Nanobody substitutions against a HicB-like antitoxin domain protein from Bacillota

Target: MQKLFYPAIFHKAEEGGFWITFPDIPECMTQGDDMQQSYEMAVEALGLALASREEEKQEIPAPSEPCKFKVSDDEFCVVIEFDMLAYKKRTNSKAVKKTLSIPEWLNEEASALGINFSQVLQEALMQKVGIK

Starting nanobody: QVQLQESGGGLVQAGGSLRLSCKASGILVRDYNMTWYRQAPGKERELVALIFSNGRRYTVDSVKGRFTISRDNVQNTVYLEMNNLKPEDTAVYYCNAQNIGLRLMYWGQGTQVTVSS

Co-folded model of the target and the binder:
Amino acid sequence: MQKLFYPAIFHKAEEGGFWITFPDIPECMTQGDDMQQSYEMAVEALGLALASREEEKQEIPAPSEPCKFKVSDDEFCVVIEFDMLAYKKRTNSKAVKKTLSIPEWLNEEASALGINFSQVLQEALMQKVGIK
Amino acid sequence: QVQLQESGGGLVQAGGSLRLSCKASGILVRDYNMTWYRQAPGKERELVALIFSNGRRYTVDSVKGRFTISRDNVQNTVYLEMNNLKPEDTAVYYCNAQNIGLRLMYWGQGTQVTVSS
Repeated sequence: MQKLFYPAIFHKAEEGGFWITFPDIPECMTQGDDMQQSYEMAVEALGLALASREEEKQEIPAPSEPCKFKVSDDEFCVVIEFDMLAYKKRTNSKAVKKTLSIPEWLNEEASALGINFSQVLQEALMQKVGIK
Repeated sequence: QVQLQESGGGLVQAGGSLRLSCKASGILVRDYNMTWYRQAPGKERELVALIFSNGRRYTVDSVKGRFTISRDNVQNTVYLEMNNLKPEDTAVYYCNAQNIGLRLMYWGQGTQVTVSS
């Protein structure tokens, strides 16, 4: 079990908080309203990006050294820990089927938009139970 | 069944303008962090502009003042307005959608932008 440590660039936002990028993983980005949330979101974003690459059988890039990146006055580098096994373990869930009823008009409207009902339900339930 | 379809690319003279569109189906763009990336031949894919689900928008310095990202929740479409185009803006432009809480990420196929000198 190996942990990896990726540099992230935290960019100060004018309205407060940060938006975050990862030099080694171009598709990995997020934001937060303060330092704590920003760090937590960076951890989750890194997990999503790397787990997505693994599932698509893409290469997991080696982390760059944090010292090699030039940052502006409004930026700083933060090293983000990642453990693929730990991420998969806490994000693994077995799907269960639930039979539900919704108004016919809502079914027709949502279907016309191509909405994935399971994804929407999961998002709403995660928010209700406090998972962000 | 989620699809992101980019359009609006093409050939344009330096100094010209283009508007890229990313139409989504299977998701609502207002619930996702939407990002434009670009990739020139032989180079790594790079971030261009992003709009978060809460409406915050950011652009990278190299295109700041020239490119604007926007979102139309009714049309379920994200736009990249590109002005004062330069030959170095030549690339395939990709749309990306992420919802980190749901652990979902989607890519479009890309649209080619070519800026002639």

The site spans target strands (Trp19, Met29 to Gln31), loops (Glu15, Pro26, Glu27) and helices (including Met41, Leu48, Gln119 and Glu123). The binder's CDR2 meets the strands, while CDR3 reaches the helices. All structures and binding changes here are computed predictions, not observations. Numbering is sequential along each chain, not an antibody scheme. Substitutions are always in the binder, and the parent is the best design so far.

1. Aspartate 31 goes to arginine and asparagine 54 to tyrosine. Asp31 lies near the like-charged target Glu123; Asn54 hydrogen-bonds to target Gln31. The predicted loss is large. The variant cannot be placed reliably, so its contacts offer no explanation.

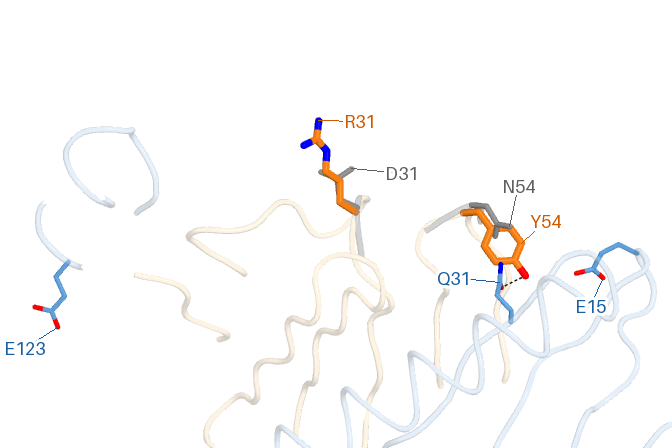
Asn54Tyr and Asp31Arg near target Glu15, Gln31 and Glu123, with old side chains gray, new ones orange and target residues blue. The close-ups each come from a single predicted structure, whose polar contacts are dashed; the discussion ignores those that don't recur across predictions.

2. Arginine 56 goes to alanine, tyrosine 58 to arginine and arginine 103 to leucine. Arg56 forms salt bridges with target Glu15 and Asp33; Tyr58 and Arg103 rest on target Trp19 and Thr91, respectively. The variant scores below the parent. Arg58 and Leu103 preserve that packing, and Arg58 pairs with Glu15, perhaps too little compensation for the contacts Ala56 gives up.

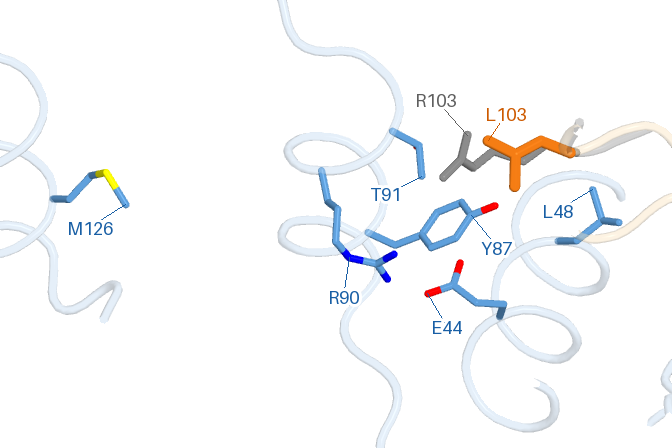
Arg103Leu with target Tyr87, Arg90 and Thr91.

3. Asparagine 99 changes to proline, leucine 102 to tyrosine and leucine 104 to threonine. Asn99 grazes the target, while the leucines cover target Gln119, Gln122 and Glu123. The modelled interface deteriorates sharply. No dependable pose emerges, possibly because CDR3 changes shape.

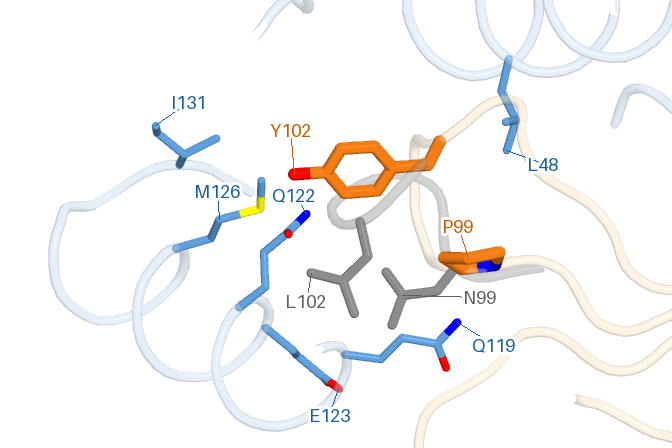
Leu102Tyr and Asn99Pro overlaid on the parent's pose, near target Leu48, Gln122 and Glu123.

4. Asparagine 99, at the fringe of the interface, goes to lysine, and leucine 104, against target Gln119, to serine. The pair is computed to be unfavorable. Lys99 leans on target Glu123, but Ser104 scarcely reaches Gln119, so lost packing may outweigh the new contact.

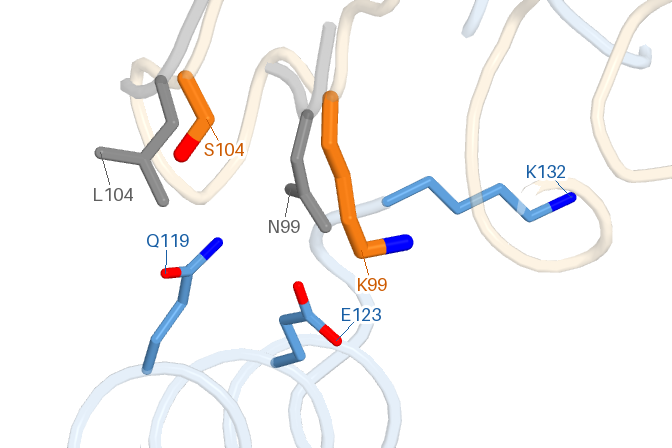
Asn99Lys and Leu104Ser beside target Gln119 and Glu123.

5. Arginine 56 goes to asparagine, tyrosine 58 to tryptophan and methionine 105 to glutamine. The first two touch target Glu15 and Trp19; Met105 lies against target Glu27, Leu48 and Ala49. A predicted loss follows. Asn56 hydrogen-bonds to Glu15 and Trp58 keeps Trp19, but Gln105 loses methionine's packing, suggesting that this patch prefers a nonpolar partner.

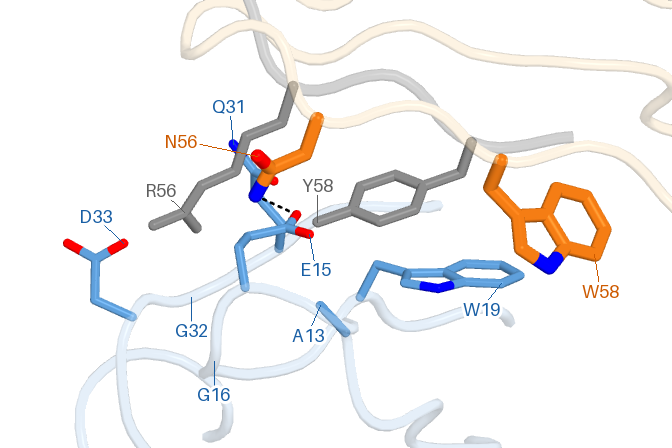
Arg56Asn and Tyr58Trp with target Glu15, Trp19 and Asp33.

6. Threonine 35 changes to tryptophan, arginine 56 to serine and glycine 101 to leucine. Only Arg56, with its salt bridges, makes substantial contact beforehand. The modelled interface deteriorates. Trp35 meets target Glu27 and Leu101 meets target Met41 and Glu44, but the binder shifts, perhaps to accommodate the added bulk.

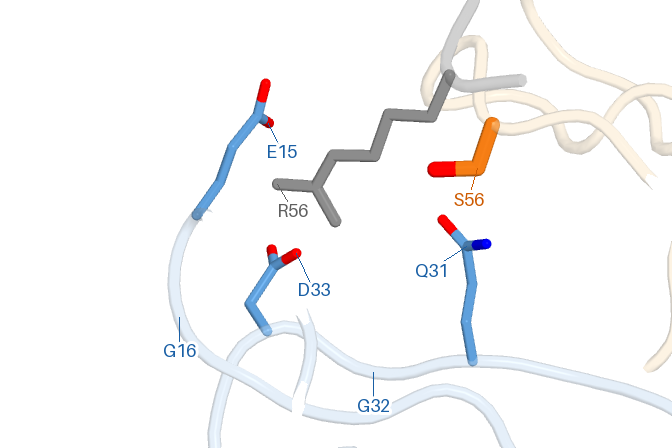
Arg56Ser near target Glu15, Gln31 and Asp33.

7. Aspartate 31 goes to phenylalanine, arginine 56 to isoleucine and glycine 101 to glutamine. Their target neighbors include Glu123, Glu15 and, marginally, Met126. This variant scores far below the parent. Its placement is too uncertain to reveal a cause.

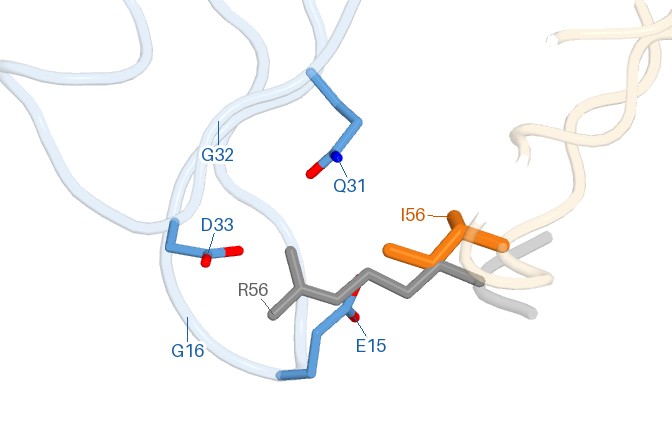
Arg56Ile near target Glu15, Gln31 and Asp33.

8. Arginine 56, paired with target Glu15 and Asp33, changes to lysine, and leucine 104, on target Gln119, to tyrosine. The variant scores about level with the parent and is not kept. Tyr104 retains Gln119 while Lys56 loses the salt bridges, so either they are dispensable or tyrosine compensates.

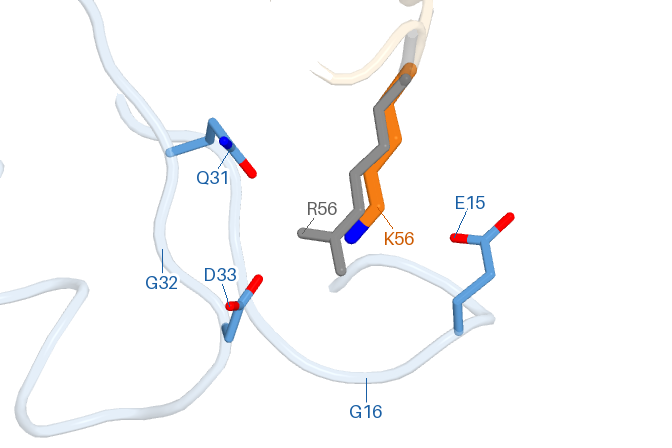
Arg56Lys with target Glu15, Gly16, Gln31 and Asp33.

9. Threonine 35 goes to isoleucine and phenylalanine 52 to tyrosine. Thr35 brushes target Met29; Phe52 spans target Trp19, Met29, Thr30 and Gln31. The result is a predicted loss. Ile35 now presses on Met29, while Tyr52 leaves it and hydrogen-bonds to the Thr30 backbone. These contacts do not clearly explain the decline.

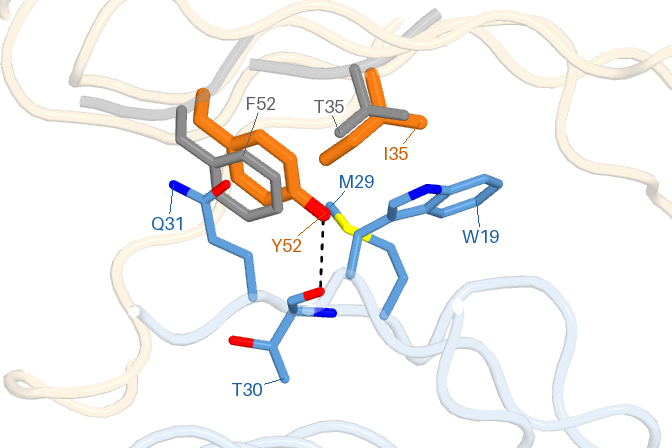
Phe52Tyr and Thr35Ile with target Trp19, Met29, Thr30 and Gln31.

10. Asparagine 33 changes to aspartate, phenylalanine 52 to proline and tyrosine 58 to asparagine. Asn33 grazes target Met29, and both rings contact target Trp19. The combination is computed to be unfavorable. Asp33 has no stable partner, Pro52 keeps only target Gln31 and Asn58 leaves Trp19, making lost aromatic packing a likely cause.

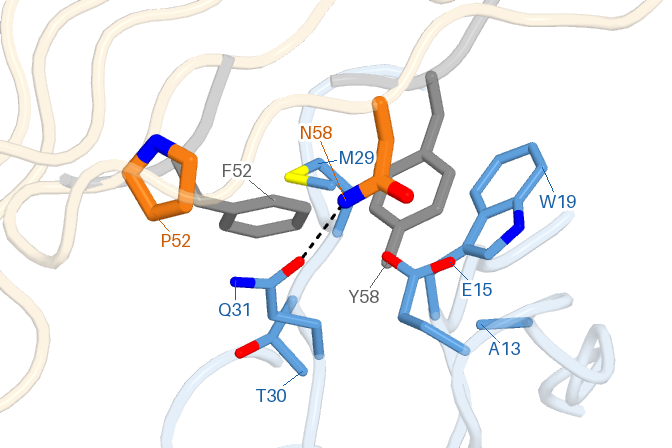
Phe52Pro and Tyr58Asn near target Glu15, Trp19 and Gln31.

11. Tyrosine 58, on target Trp19, goes to lysine, and isoleucine 100, among target Thr30, Met41, Glu44 and Ala45, to leucine. The prediction is essentially unchanged, and the parent stays. Lys58 still lies on Trp19 and Leu100 settles against target Ala45 and Leu48, apparently a comparable nonpolar fit.

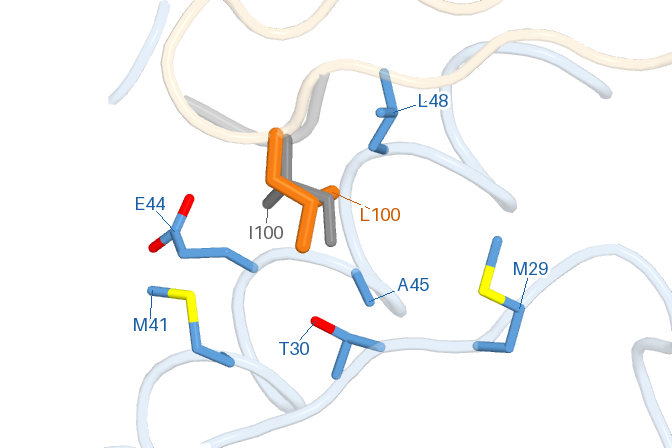
Ile100Leu among target Thr30, Met41, Glu44, Ala45 and Leu48.

12. Leucine 28, without a regular target contact, changes to valine, and asparagine 54, hydrogen-bonded to target Gln31, to tyrosine. The modelled interface deteriorates. Val28 remains unengaged, and Gln31 loses its hydrogen bonds to binder positions 54 and 56. The large ring plausibly disrupts this polar cluster.

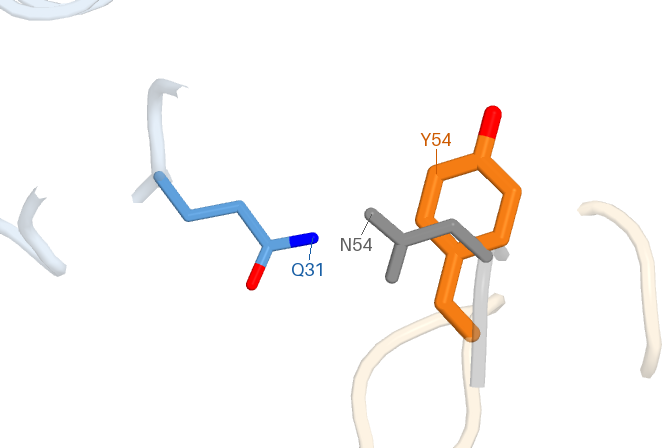
Asn54Tyr beside target Gln31.

13. Asparagine 54 goes to aspartate, arginine 57 to isoleucine and tyrosine 58 to lysine. Asn54 bonds to target Gln31, Arg57 has no lasting contact, and Tyr58 rests on target Trp19. The variant scores above the parent and replaces it. Asp54 keeps the hydrogen bond, Ile57 stays unengaged, and Lys58 adds a salt bridge to target Glu15 while retaining Trp19. Binder Leu47 and Leu50 gain target Met29. The bridge may help, although Lys58 brought no net gain in variant 11, so its companions probably matter.

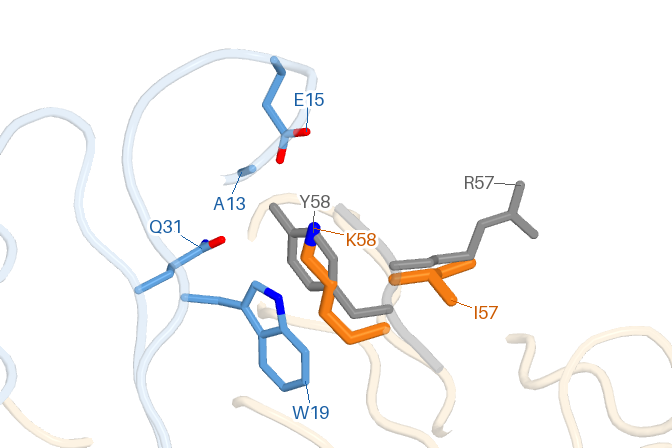
Tyr58Lys and Arg57Ile with target Glu15, Trp19 and Gln31.

14. Lysine 58, contacting target Glu15 and Trp19, changes to phenylalanine, and arginine 103, on target Thr91, to leucine. A large predicted loss results, with no trustworthy pose. Phenylalanine cannot form the salt bridge, but Leu103 also featured in unfavorable variant 2, and either could contribute.

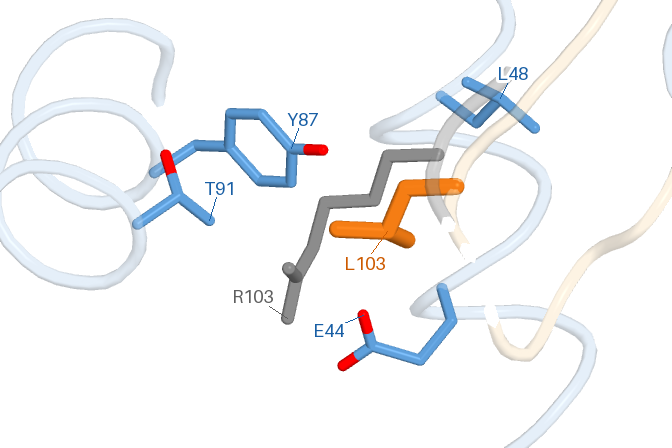
Arg103Leu near target Glu44, Leu48, Tyr87 and Thr91.

15. Arginine 56 goes to serine and lysine 58 to histidine. Both pair with target Glu15, and Arg56 also engages target Gln31 and Asp33. The modelled interface improves, making this the parent. The salt bridges vanish, but His58 both packs against and hydrogen-bonds to target Trp19, and binder Leu50 and Phe52 regain contact with that ring. Ser56 also appeared in unfavorable variant 6, so context seems important; here, a closer fit around Trp19 may outweigh the lost charge pairs.

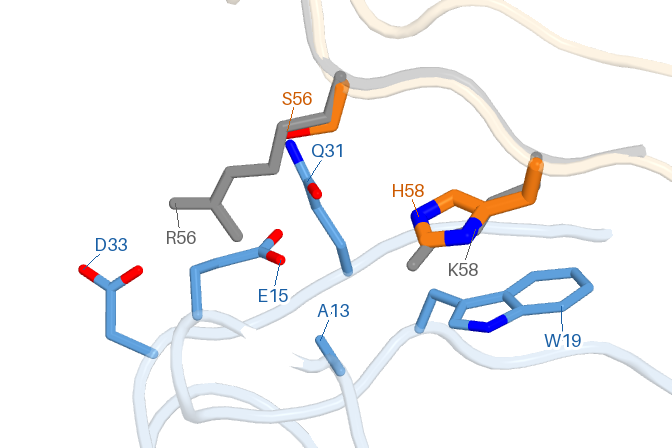
Arg56Ser and Lys58His with target Glu15, Trp19, Gln31 and Asp33.

16. Tyrosine 32 changes to leucine, phenylalanine 52 to histidine and leucine 104 to proline. In this parent, Tyr32 hydrogen-bonds to target Glu123, Phe52 covers the target strands and Leu104 touches target Gln119. The set is computed to be strongly unfavorable. No reliable arrangement is found; a more polar ring at 52 or a constrained CDR3 backbone could be responsible.

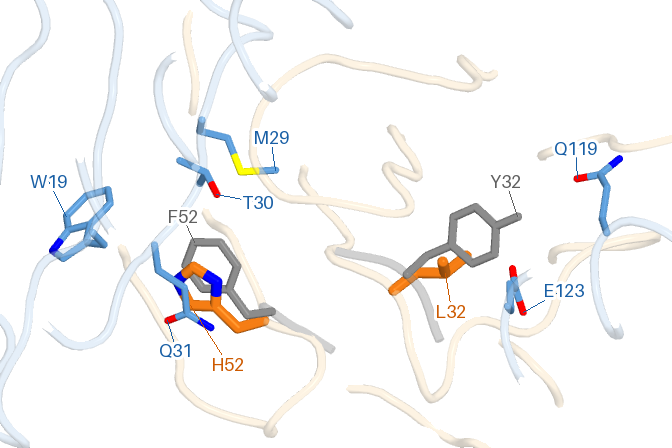
Phe52His and Tyr32Leu overlaid on the parent's pose, near target Trp19, Met29 and Glu123.

17. Asparagine 33, skimming target Met29, goes to aspartate, and leucine 50, on target Trp19 and Met29, to proline. This gives a predicted gain, and both are kept. Asp33 makes no persistent contact, Pro50 and binder Thr35 lie against Met29, and binder Tyr32 releases target Glu123. Compact proline may let the surfaces settle together, but its effect is not isolated.

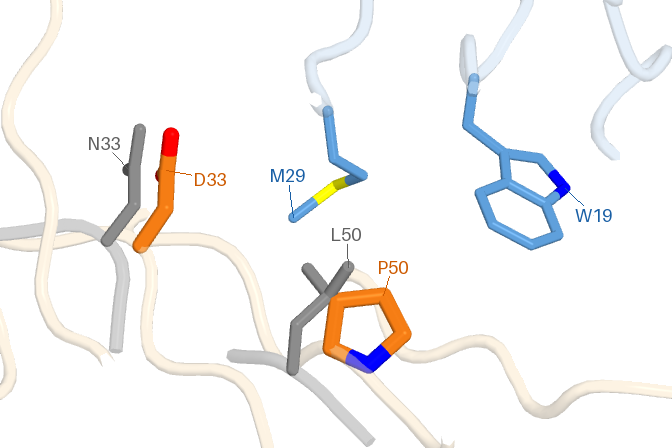
Leu50Pro and Asn33Asp beside target Trp19 and Met29.

Variant 17 is the best overall and scores far above the start, carrying Asp33, Pro50, Asp54, Ser56, Ile57 and His58.

Final nanobody: QVQLQESGGGLVQAGGSLRLSCKASGILVRDYDMTWYRQAPGKERELVAPIFSDGSIHTVDSVKGRFTISRDNVQNTVYLEMNNLKPEDTAVYYCNAQNIGLRLMYWGQGTQVTVSS

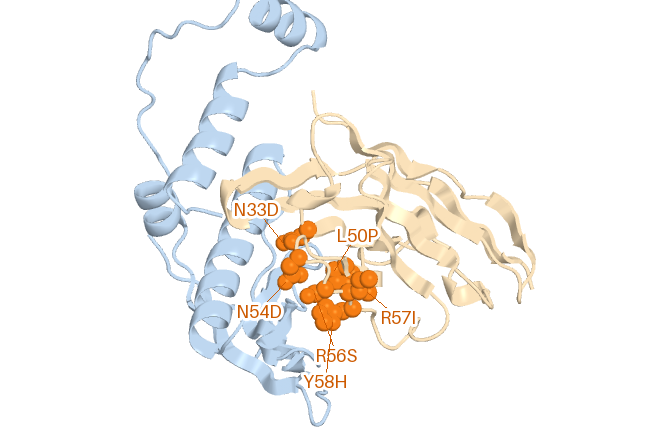
The final complex, with the target pale blue, the binder pale orange and side chains that differ from the start as orange spheres.

The predictions favor close packing over target Trp19 and Met29: phenylalanine at binder position 52, a hydrogen-bonding ring such as histidine at 58, and support from Thr35, Leu47 and Pro50. Small polar side chains suit the adjoining edge, where binder Asp54 and Ser56 end up hydrogen-bonded to target Gln31 and Glu15, respectively. Salt bridges there appear optional.

Elsewhere, the favored design retains nonpolar Ile100, Leu102 and Met105 against the target helices, with Arg103 on target Thr91 and Tyr106 hydrogen-bonded to target Gln119. Binder Tyr37 and Gln98 hydrogen-bond to the target backbone, and binder Trp107 rests on target Glu27.

The predictions disfavor variants that replace Phe52, put tyrosine at 54 or leucine at 103, enlarge positions 35 and 101, or trade Leu104 or Met105 for nonaromatic polar residues. Because every variant combines substitutions, these single-position preferences remain inferences.